Interviewer: The target is a halobacterial output domain-containing protein from Halorussus, or possibly one domain of it, with this sequence: MSEKQSAVRRKTLLTHELEADQTPSEGVVAAVSSASGTDPGAMEPLATSIDPDAVDALFADHYDGTARGTGLVQFSYAGYEVVVNGDGLVSVLDDS

The starting binder is a nanobody, numbered sequentially along its chain: QVQLQESGGGLVQAGDSLRLSCAASGRTSNIFLMGWFRQAPGKEREFVAASSRNEMYADSVKGRFTISRNNAKNTVYLQMNSLKPEDTAVYYCVAVDSSGRFRYGPSGLAFYWGQGTQVTVSS

Backbone model:
Amino acid sequence: MSEKQSAVRRKTLLTHELEADQTPSEGVVAAVSSASGTDPGAMEPLATSIDPDAVDALFADHYDGTARGTGLVQFSYAGYEVVVNGDGLVSVLDDS
Amino acid sequence: QVQLQESGGGLVQAGDSLRLSCAASGRTSNIFLMGWFRQAPGKEREFVAASSRNEMYADSVKGRFTISRNNAKNTVYLQMNSLKPEDTAVYYCVAVDSSGRFRYGPSGLAFYWGQGTQVTVSS
């Protein structure tokens, strides 16, 4: 018997794949801009919600030979829930 | 060069709490982020929590784990409450040094890892 999920809190509006020259923090702003229809320049700064340097450090591609694990960080930004993972995907969720 | 020393791992029952500590020593003045990753048997290492200008958590631990940092001691802590069997893993401390960032951009970051501490949660 399948259990019901709380799908309302996890509806994905948009999944953005990071481009080769795009940092995770840039991808977050781009994804939320696309989901909201708001120009990036009119959006609140990402830094008010999460440290963009930390997001870039944890989830950007690195060539130092160290294995970096997968993982998801979820945070609120500009009225959306945002998920960043180590696979280069940024998802914008309809959670209010 | 930065050295990391974890402590606080162990064997506990589901529902118990543990507190992990990680102290950084050496050339620590440009460490801007300290945090925790974990690796369960047969799985890839995954992000757990990090502290920089703010705290970040993996969705799977949010509300149960709390990261804190004592910058004067260059020490980060992970308070793990309501532990579940799926939290069983080796927990690795990470520190990120930005001293080369201005000259080399993102490739100028240096990552330092601890040896890991085992956390086992039995049902």
């Amino acid at each position: 018997m399948s259990e019901k999920q709380s799908a309302v809190r996890r509806k994905t509006l948009l999944t953005h794949e990071l481009e080769a020259d795009q940092t995770p923090s840039e991808g977050v702003v781009a994804a939320v801009s696309s989901a909201s229809g708001t120009d990036p320049g009119a959006m609140e700064p990402l830094a008010t919600s999460i440290d963009p340097d930390a997001v870039d450090a944890l989830f950007a591609d690195h060539y130092d030979g160290t294995a970096r694990g997968t993982g998801l960080v979820q945070f609120s930004y500009a009225g959306y829930e945002v998920v960043v993972n180590g696979d280069g995907l940024v998802s914008v969720l309809d959670d209010s | 060069q930065v050295q990391l020393q974890e402590s606080g791992g162990g064997l506990v029952q589901a529902g118990d709490s543990l507190r992990l500590s990680c102290a950084a020593s050496g050339r620590t003045s440009n460490i801007f982020l300290m945090g925790w990753f974990r690796q369960a048997p047969g799985k890839e290492r995954e992000f757990v929590a990090a502290s920089s200008r703010n705290e970040m958590y993996a969705d799977s631990v949010k509300g149960r784990f709390t990261i804190s940092r004592n910058n004067a001691k260059n020490t980060v802590y992970l308070q793990m409450n309501s532990l579940k069997p799926e939290d069983t893993a080796v927990y690795y401390c990470v520190a990120v040094d930005s001293s080369g960032r201005f000259r080399y951009g993102p490739s100028g970051l240096a990552f330092y890892w601890g040896q890991g501490t085992q956390v086992t949660v039995s049902s």

Where do they meet?

Designer: Along a helical stretch of the target that includes D53, A54, A57 and L58, the loop residues I50 and D51, and a loop and strand around T70, L72 and V73. The nanobody uses its three CDR loops and framework residues such as F37 and F47. All structures and binding effects here are computed, not measured, and may be mistaken.

Interviewer: The first step changes the nanobody's L to N at position 33 and F to H at position 111. What do the original residues touch?

Designer: L33, in CDR1, rests on target A54 and L58, while F111, in CDR3, meets target A57 and H62. The modelled interface deteriorates sharply, and no reliable pose emerges. Both mutations add polarity at largely nonpolar contacts, so either could be responsible.

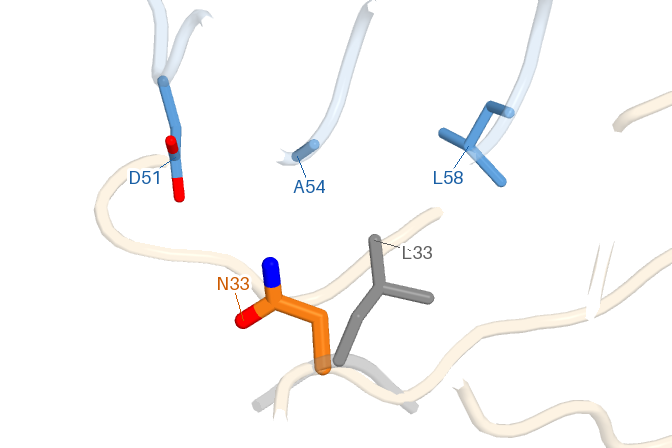
L to N at position 33, laid onto the earlier pose near target D51, A54 and L58, with the old side chain gray, the new one orange and target residues blue. Throughout, dashed lines are the polar contacts of just the one model drawn; the text follows the consensus of the predictions, so the two can differ.

Interviewer: What about L to A at position 33, A to E at position 58 and V to N at position 96?

Designer: Besides L33's contacts, the nanobody's A58 in CDR2 grazes target L72, and its V96 in CDR3 grazes target A57. Again the modelled interface deteriorates greatly, with no dependable placement. Lost nonpolar bulk and added polarity are both plausible causes.

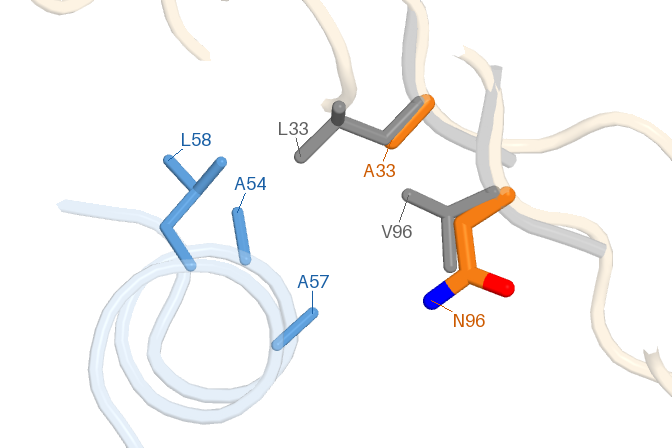
L to A at position 33 and V to N at position 96, overlaid on the earlier pose beside target A54, A57 and L58.

Interviewer: And L to R at position 33 with R to G at position 53?

Designer: L33 covers target A54 and L58. R53, in CDR2, lies against target D51 and hydrogen-bonds to it through its own backbone. There is a large deterioration in the modelled interface, leaving the pose uncertain. Arginine may fit the nonpolar patch poorly, and glycine may loosen the loop.

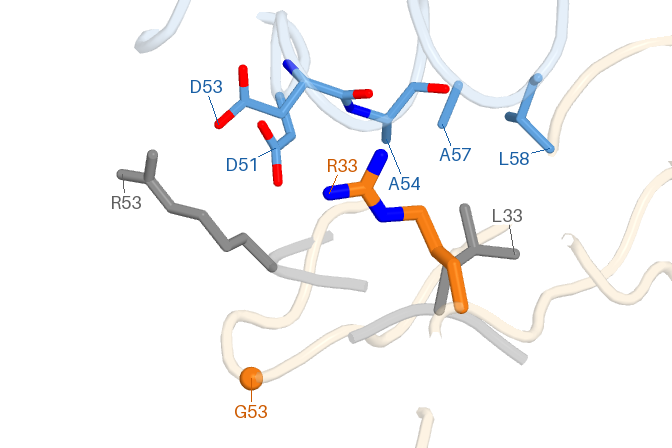
L to R at position 33 and R to G at position 53, with target D51, D53, A54 and L58.

Interviewer: Take R to L at position 53, N to E at position 54 and Y to L at position 57.

Designer: All are in CDR2. R53 meets target D51, N54 touches target I50 and hydrogen-bonds to the D51 backbone, and Y57 brushes target L72 and V73. The modelled interface deteriorates severely and has no trustworthy pose. Removing a positive charge and adding a negative one beside an aspartate could be the trouble.

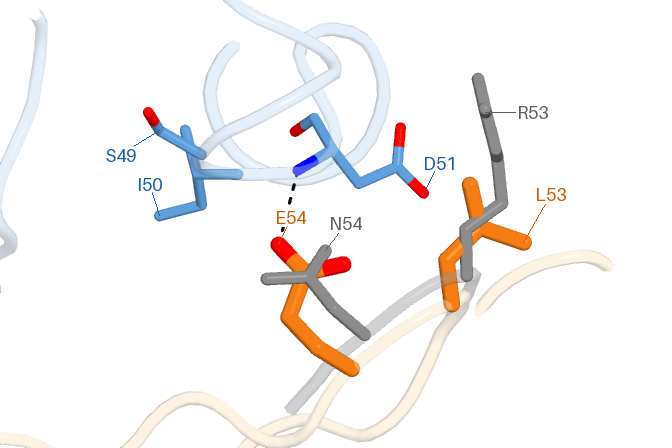
R to L at position 53 and N to E at position 54, near target S49, I50 and D51.

Interviewer: How about F to N at position 32 and M to V at position 56?

Designer: F32, in CDR1, leans on target D53, and M56, in CDR2, reaches target I50, A54, L58 and V73. The modelled interface deteriorates markedly, with no convincing arrangement. Both replacements are smaller and may leave gaps, but their effects can't be separated.

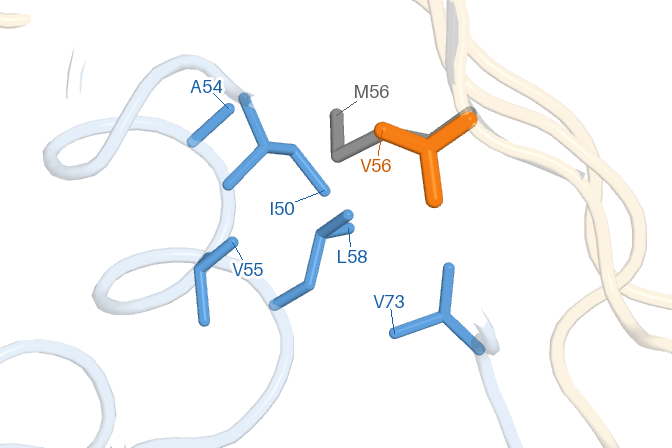
M to V at position 56, placed on the earlier pose among target I50, A54, L58 and V73.

Interviewer: What happens with D to I at position 59?

Designer: The nanobody's D59, in CDR2, makes a backbone-to-backbone hydrogen bond with target L72. The modelled interface improves, making this the best design so far. Isoleucine keeps that bond and adds side-chain contact with target L72, Q74 and V83, while framework E46 gains contact with target T70. A nonpolar side chain probably covers this strand surface better than a charged one, which prefers water.

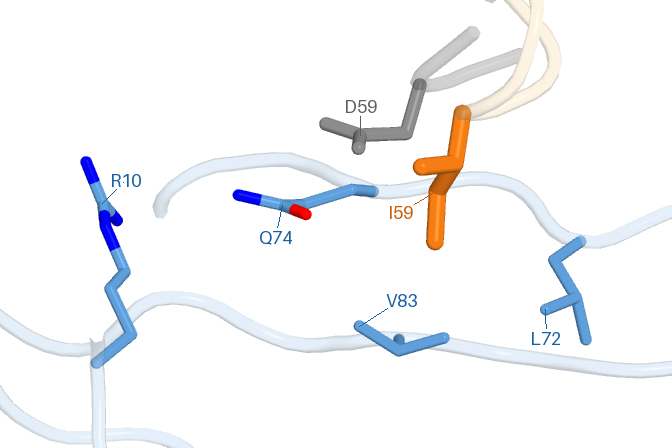
D to I at position 59, with target L72, Q74 and V83.

Interviewer: With I59 carried forward, what of F to K at position 32 and F to D at position 111?

Designer: F32 now touches target D53 and A54, and F111 touches target A57. The modelled interface deteriorates heavily, and the nanobody finds no secure placement. Both rings give way to charges, which are likely costly to bury against alanines.

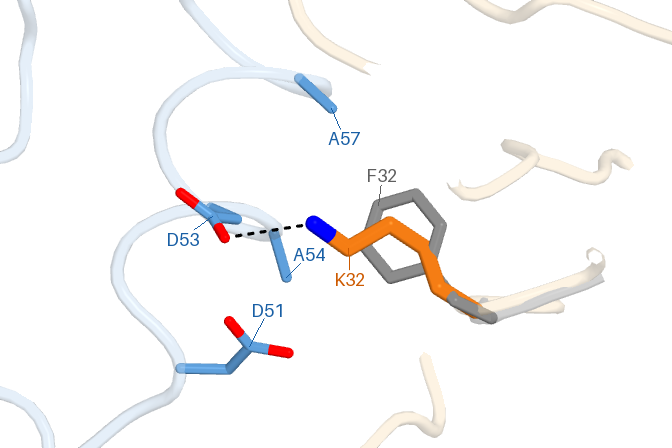
F to K at position 32, near target D53, A54 and A57.

Interviewer: Then L to Q at position 33, Y to M at position 57 and A to G at position 58?

Designer: L33 sits on target A54 and L58. The nanobody's Y57 and A58 only skim the strand around target L72. The modelled interface deteriorates greatly, without a credible pose. Glutamine's polar tip may suit the patch poorly, though the CDR2 mutations could contribute.

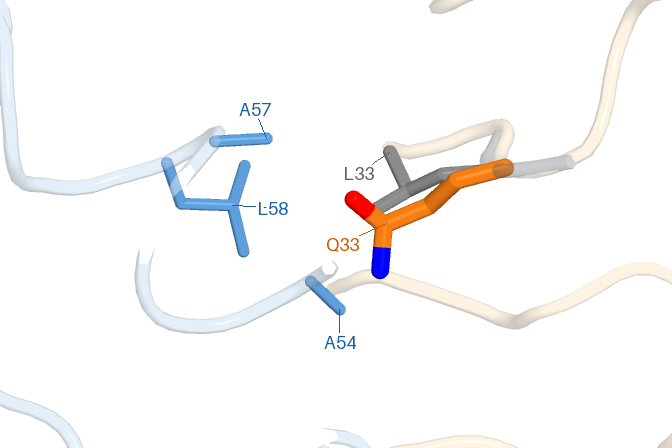
L to Q at position 33, superimposed on the earlier pose by target A54, A57 and L58.

Interviewer: What does L to A at position 33 do alone?

Designer: It removes the leucine covering target A54 and L58. The modelled interface deteriorates sharply, and the pose becomes unreliable. This time position 33 is isolated. Alanine is nonpolar but short, so the spot appears to need bulk as well.

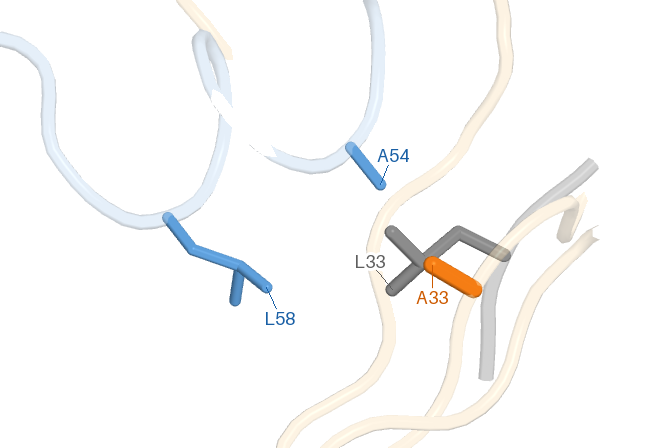
L to A at position 33, facing target A54 and L58.

Interviewer: Consider F to G at position 32, M to F at position 56 and A to L at position 58.

Designer: F32 meets target D53 and A54, M56 fills the space by target I50, A54, L58 and V73, and the nanobody's A58 grazes target L72. The deterioration of the modelled interface is large, with no dependable pose. Glycine may leave a hole, or the bigger side chains may crowd their neighbours.

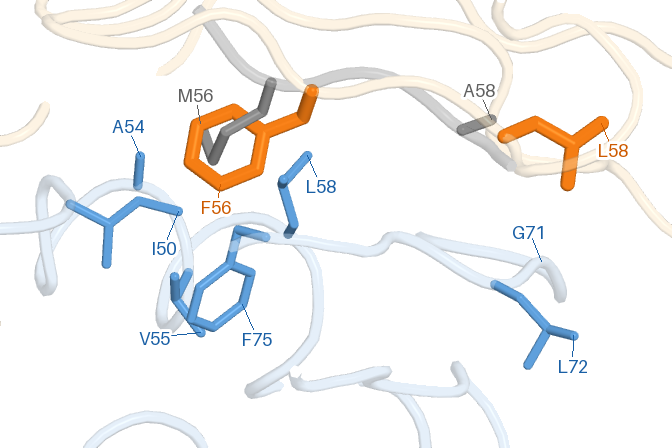
M to F at position 56 and A to L at position 58, with target I50, A54, L58 and L72.

Interviewer: And F to I at position 32, by itself?

Designer: That replaces the ring lying on target D53 and A54. The modelled interface deteriorates. Isoleucine makes no lasting contact, and framework F47 loses touch with target F59. Since isoleucine is also hydrophobic, the ring's reach and flat shape probably matter.

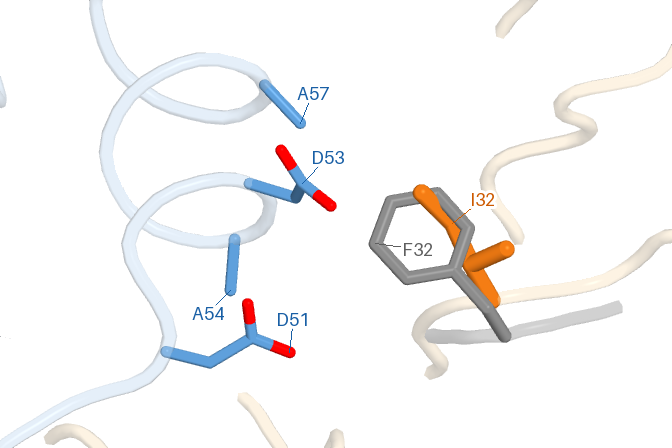
F to I at position 32, beside target D53 and A54.

Interviewer: What about R to W at position 53, N to M at position 54 and F to Y at position 111?

Designer: R53 currently forms a salt bridge with target D51, N54 touches target I50 and hydrogen-bonds to the D51 backbone, and F111 rests on target A57. The modelled interface improves, so all three join the best design so far.

W53 and M54 both lie against target I50 and D51, with W53 hydrogen-bonding to D51. Y111 keeps the A57 contact and adds a hydrogen bond to its backbone. Nanobody A50 gains contact with target L58, but M56 loses it, I59 leaves target V83, and nanobody K62 loses a hydrogen bond to the target Q74 backbone. Broader packing and the new bonds may outweigh those losses, though no single mutation can take the credit.

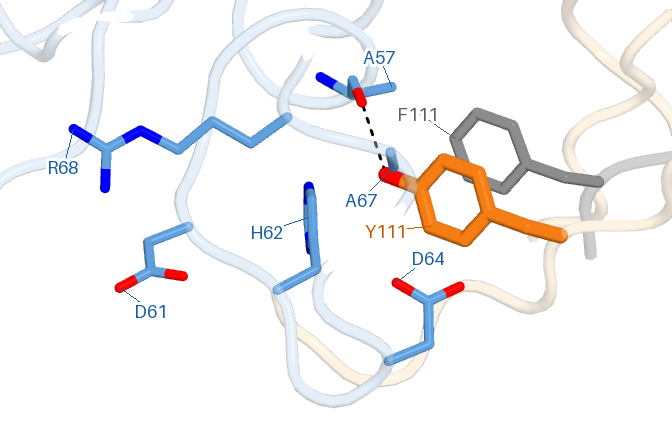
F to Y at position 111, near target A57 and H62.

Interviewer: From there, Y to S at position 57, S to T at position 107 and Y to D at position 111?

Designer: Y57 brushes target L72 and V73, S107 in CDR3 touches target Y63, and Y111 has its contact and hydrogen bond with target A57. The modelled interface deteriorates, and the pose moves. S57 still skims the strand, T107 hardly reaches Y63, and D111 holds no consistent contact, although M56 regains target L58. Losing the ring at 111 is a likely contributor.

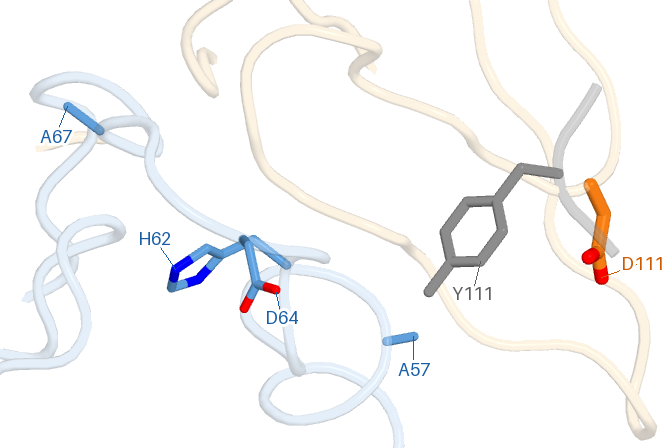
Y to D at position 111, with target A57, H62 and D64.

Interviewer: How do M to I at position 56 and P to M at position 106 fare?

Designer: M56 touches target I50 and A54, while P106, in CDR3, has no regular partner. The modelled interface improves, and this pair is carried forward. I56 contacts target I50, L58 and V73, and M106 reaches target D56. Nanobody F32 also gains target A57, and R101 gains a salt bridge with target D56. Isoleucine may fit the hydrophobic cluster more snugly while methionine extends CDR3's reach, but their shares are unknown.

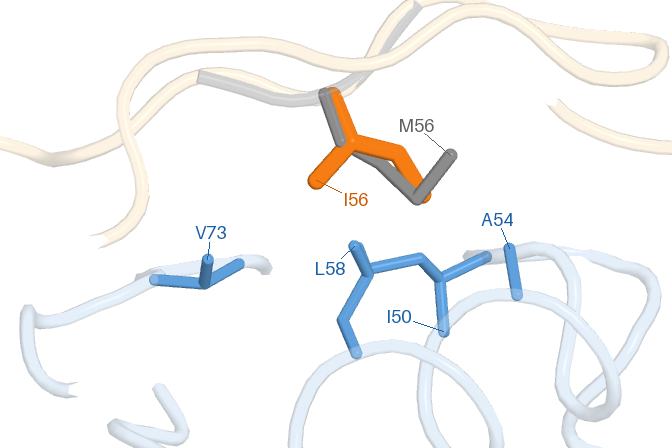
M to I at position 56, among target I50, A54, L58 and V73.

Interviewer: What about W to L at position 53?

Designer: W53 covers target I50 and D51 and hydrogen-bonds to D51. With leucine, the modelled interface deteriorates. L53 still touches D51 and bonds to it through its backbone, but misses I50, and neighbouring M54 trades target D51 for S49. Tryptophan's broad ring, which can also donate a hydrogen bond, seems better suited to this partly polar spot.

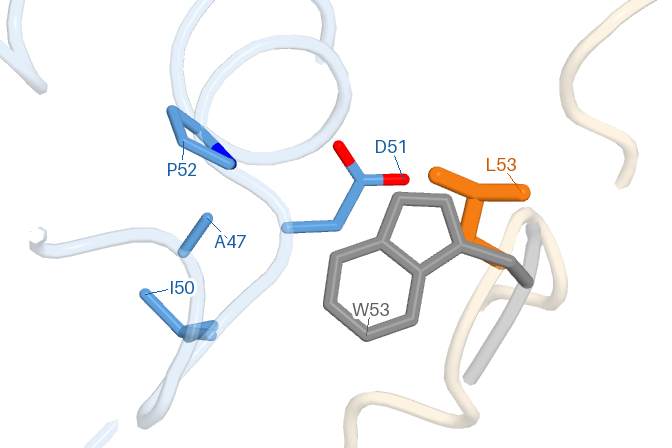
W to L at position 53, by target I50, D51 and P52.

Interviewer: And Y to R at position 111?

Designer: In the best design so far, Y111 lies against target A57 and H62, hydrogen-bonding to the A57 backbone and to H62. The modelled interface deteriorates severely, and the nanobody shifts. Arginine finds no stable partner, F32 loses target A57, and R101 loses its bridge to target D56. Given the steps with aspartate, this position appears to favor an uncharged ring over either charge.

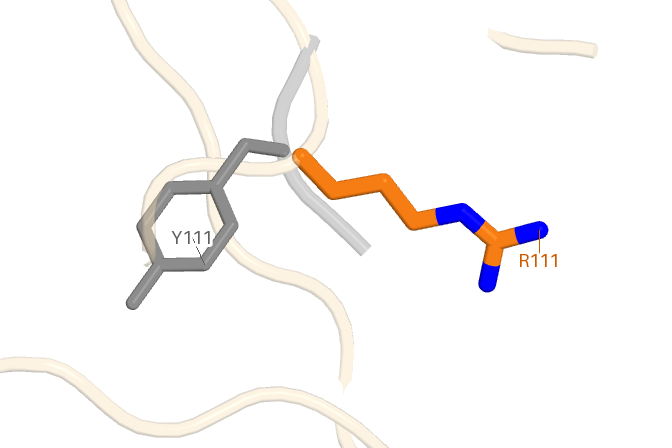
Y to R at position 111, with the old binder laid onto the new pose and no target residue near enough to draw.

Interviewer: Take L to V at position 33, Y to S at position 57 and M to E at position 106.

Designer: L33 rests on target A54 and L58, Y57 skims target L72 and V73, and M106 touches target D56. The modelled interface deteriorates. V33 only grazes A54, S57 remains marginal, and E106 keeps no contact. Nanobody V96 gains target A57, but R101's bridge to D56 disappears. Valine may be too short, and D56 may repel glutamate.

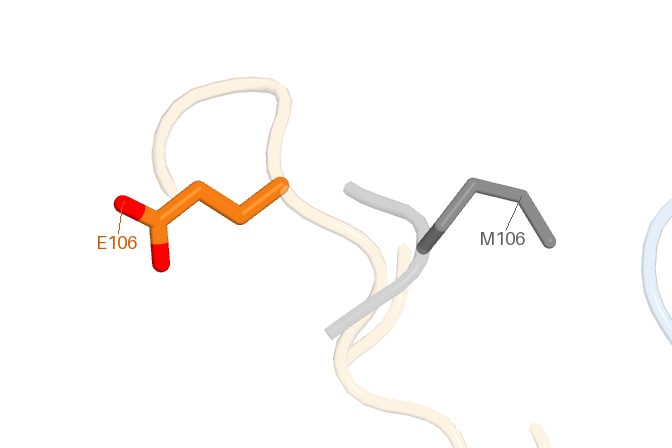
M to E at position 106, with the old binder overlaid on the new pose and no target residue within drawing range.

Interviewer: What does L to I at position 33 do?

Designer: It changes the branching of the side chain on target A54 and L58. The modelled interface deteriorates here too. I33 keeps A54 but misses L58, and F32 loses target A57. The two amino acids are the same size, so leucine's shape, branching farther from the backbone, probably matters.

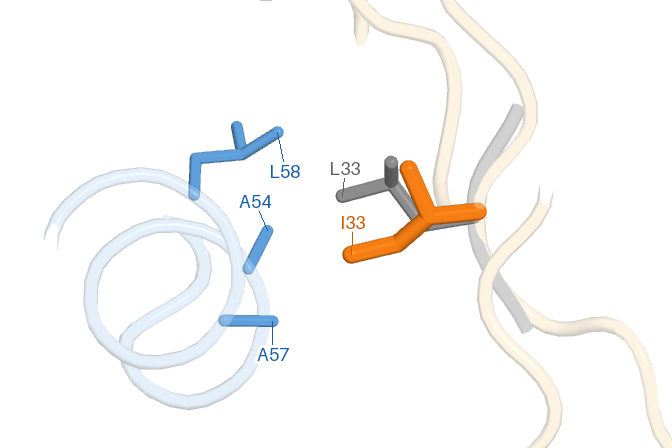
L to I at position 33, with target A54, A57 and L58.

Interviewer: And V to N at position 96 with R to I at position 101?

Designer: V96 grazes target A57, and R101, also in CDR3, forms salt bridges with target D53 and D56. The modelled interface deteriorates greatly, and no pose is reliable. Isoleucine cannot pair with those acids, which is a likely cause, but asparagine at 96 appears in an earlier sharp decline too.

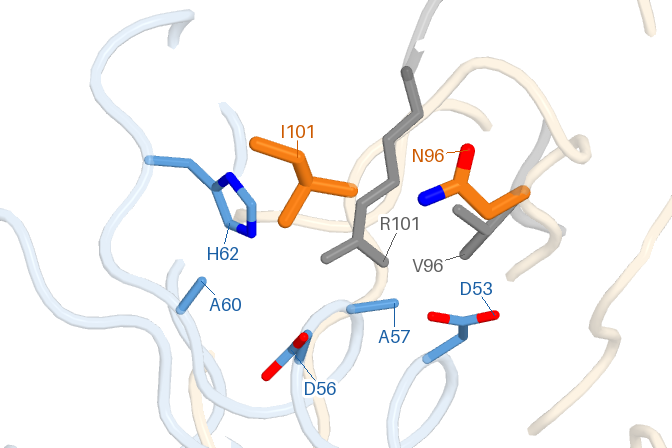
V to N at position 96 and R to I at position 101, laid onto the earlier pose near target D53, D56 and A57.

Interviewer: Which design comes out best overall?

Designer: The one carrying W53, M54, I56, I59, M106 and Y111. Its modelled interface is greatly improved over the start, and its pose is predicted with confidence. Its sequence is: QVQLQESGGGLVQAGDSLRLSCAASGRTSNIFLMGWFRQAPGKEREFVAASSWMEIYAISVKGRFTISRNNAKNTVYLQMNSLKPEDTAVYYCVAVDSSGRFRYGMSGLAYYWGQGTQVTVSS

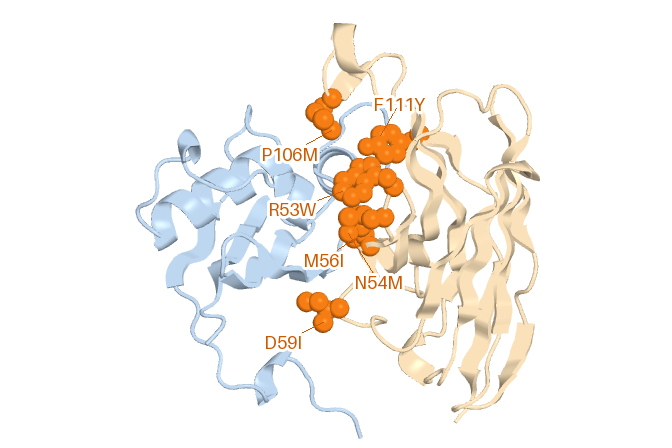
The whole final complex, with the target pale blue, the binder pale orange and the side chains that differ from the start as orange spheres.

Interviewer: So what does this target want from a binder?

Designer: The predictions favor well-fitted nonpolar cover around target A54, L58 and V73, supplied by the nanobody's L33, F37, F47 and I56. Leucine beats every replacement tried at 33. They favor rings at 32, 53 and 111: phenylalanine along the helix, tryptophan over target I50 and D51, and tyrosine against target A57 and H62, the last two also making hydrogen bonds.

Isoleucine at 59 suits the target's strand, alongside backbone bonds to target T70 and L72. R101 complements target D53 and D56, although that mutation is never isolated, and the methionines at 54 and 106 are likewise supported only in combination. The predictions argue against shrinking or reshaping L33, removing those rings, putting a charge at 111 and, more tentatively, placing acidic side chains beside the target's aspartates.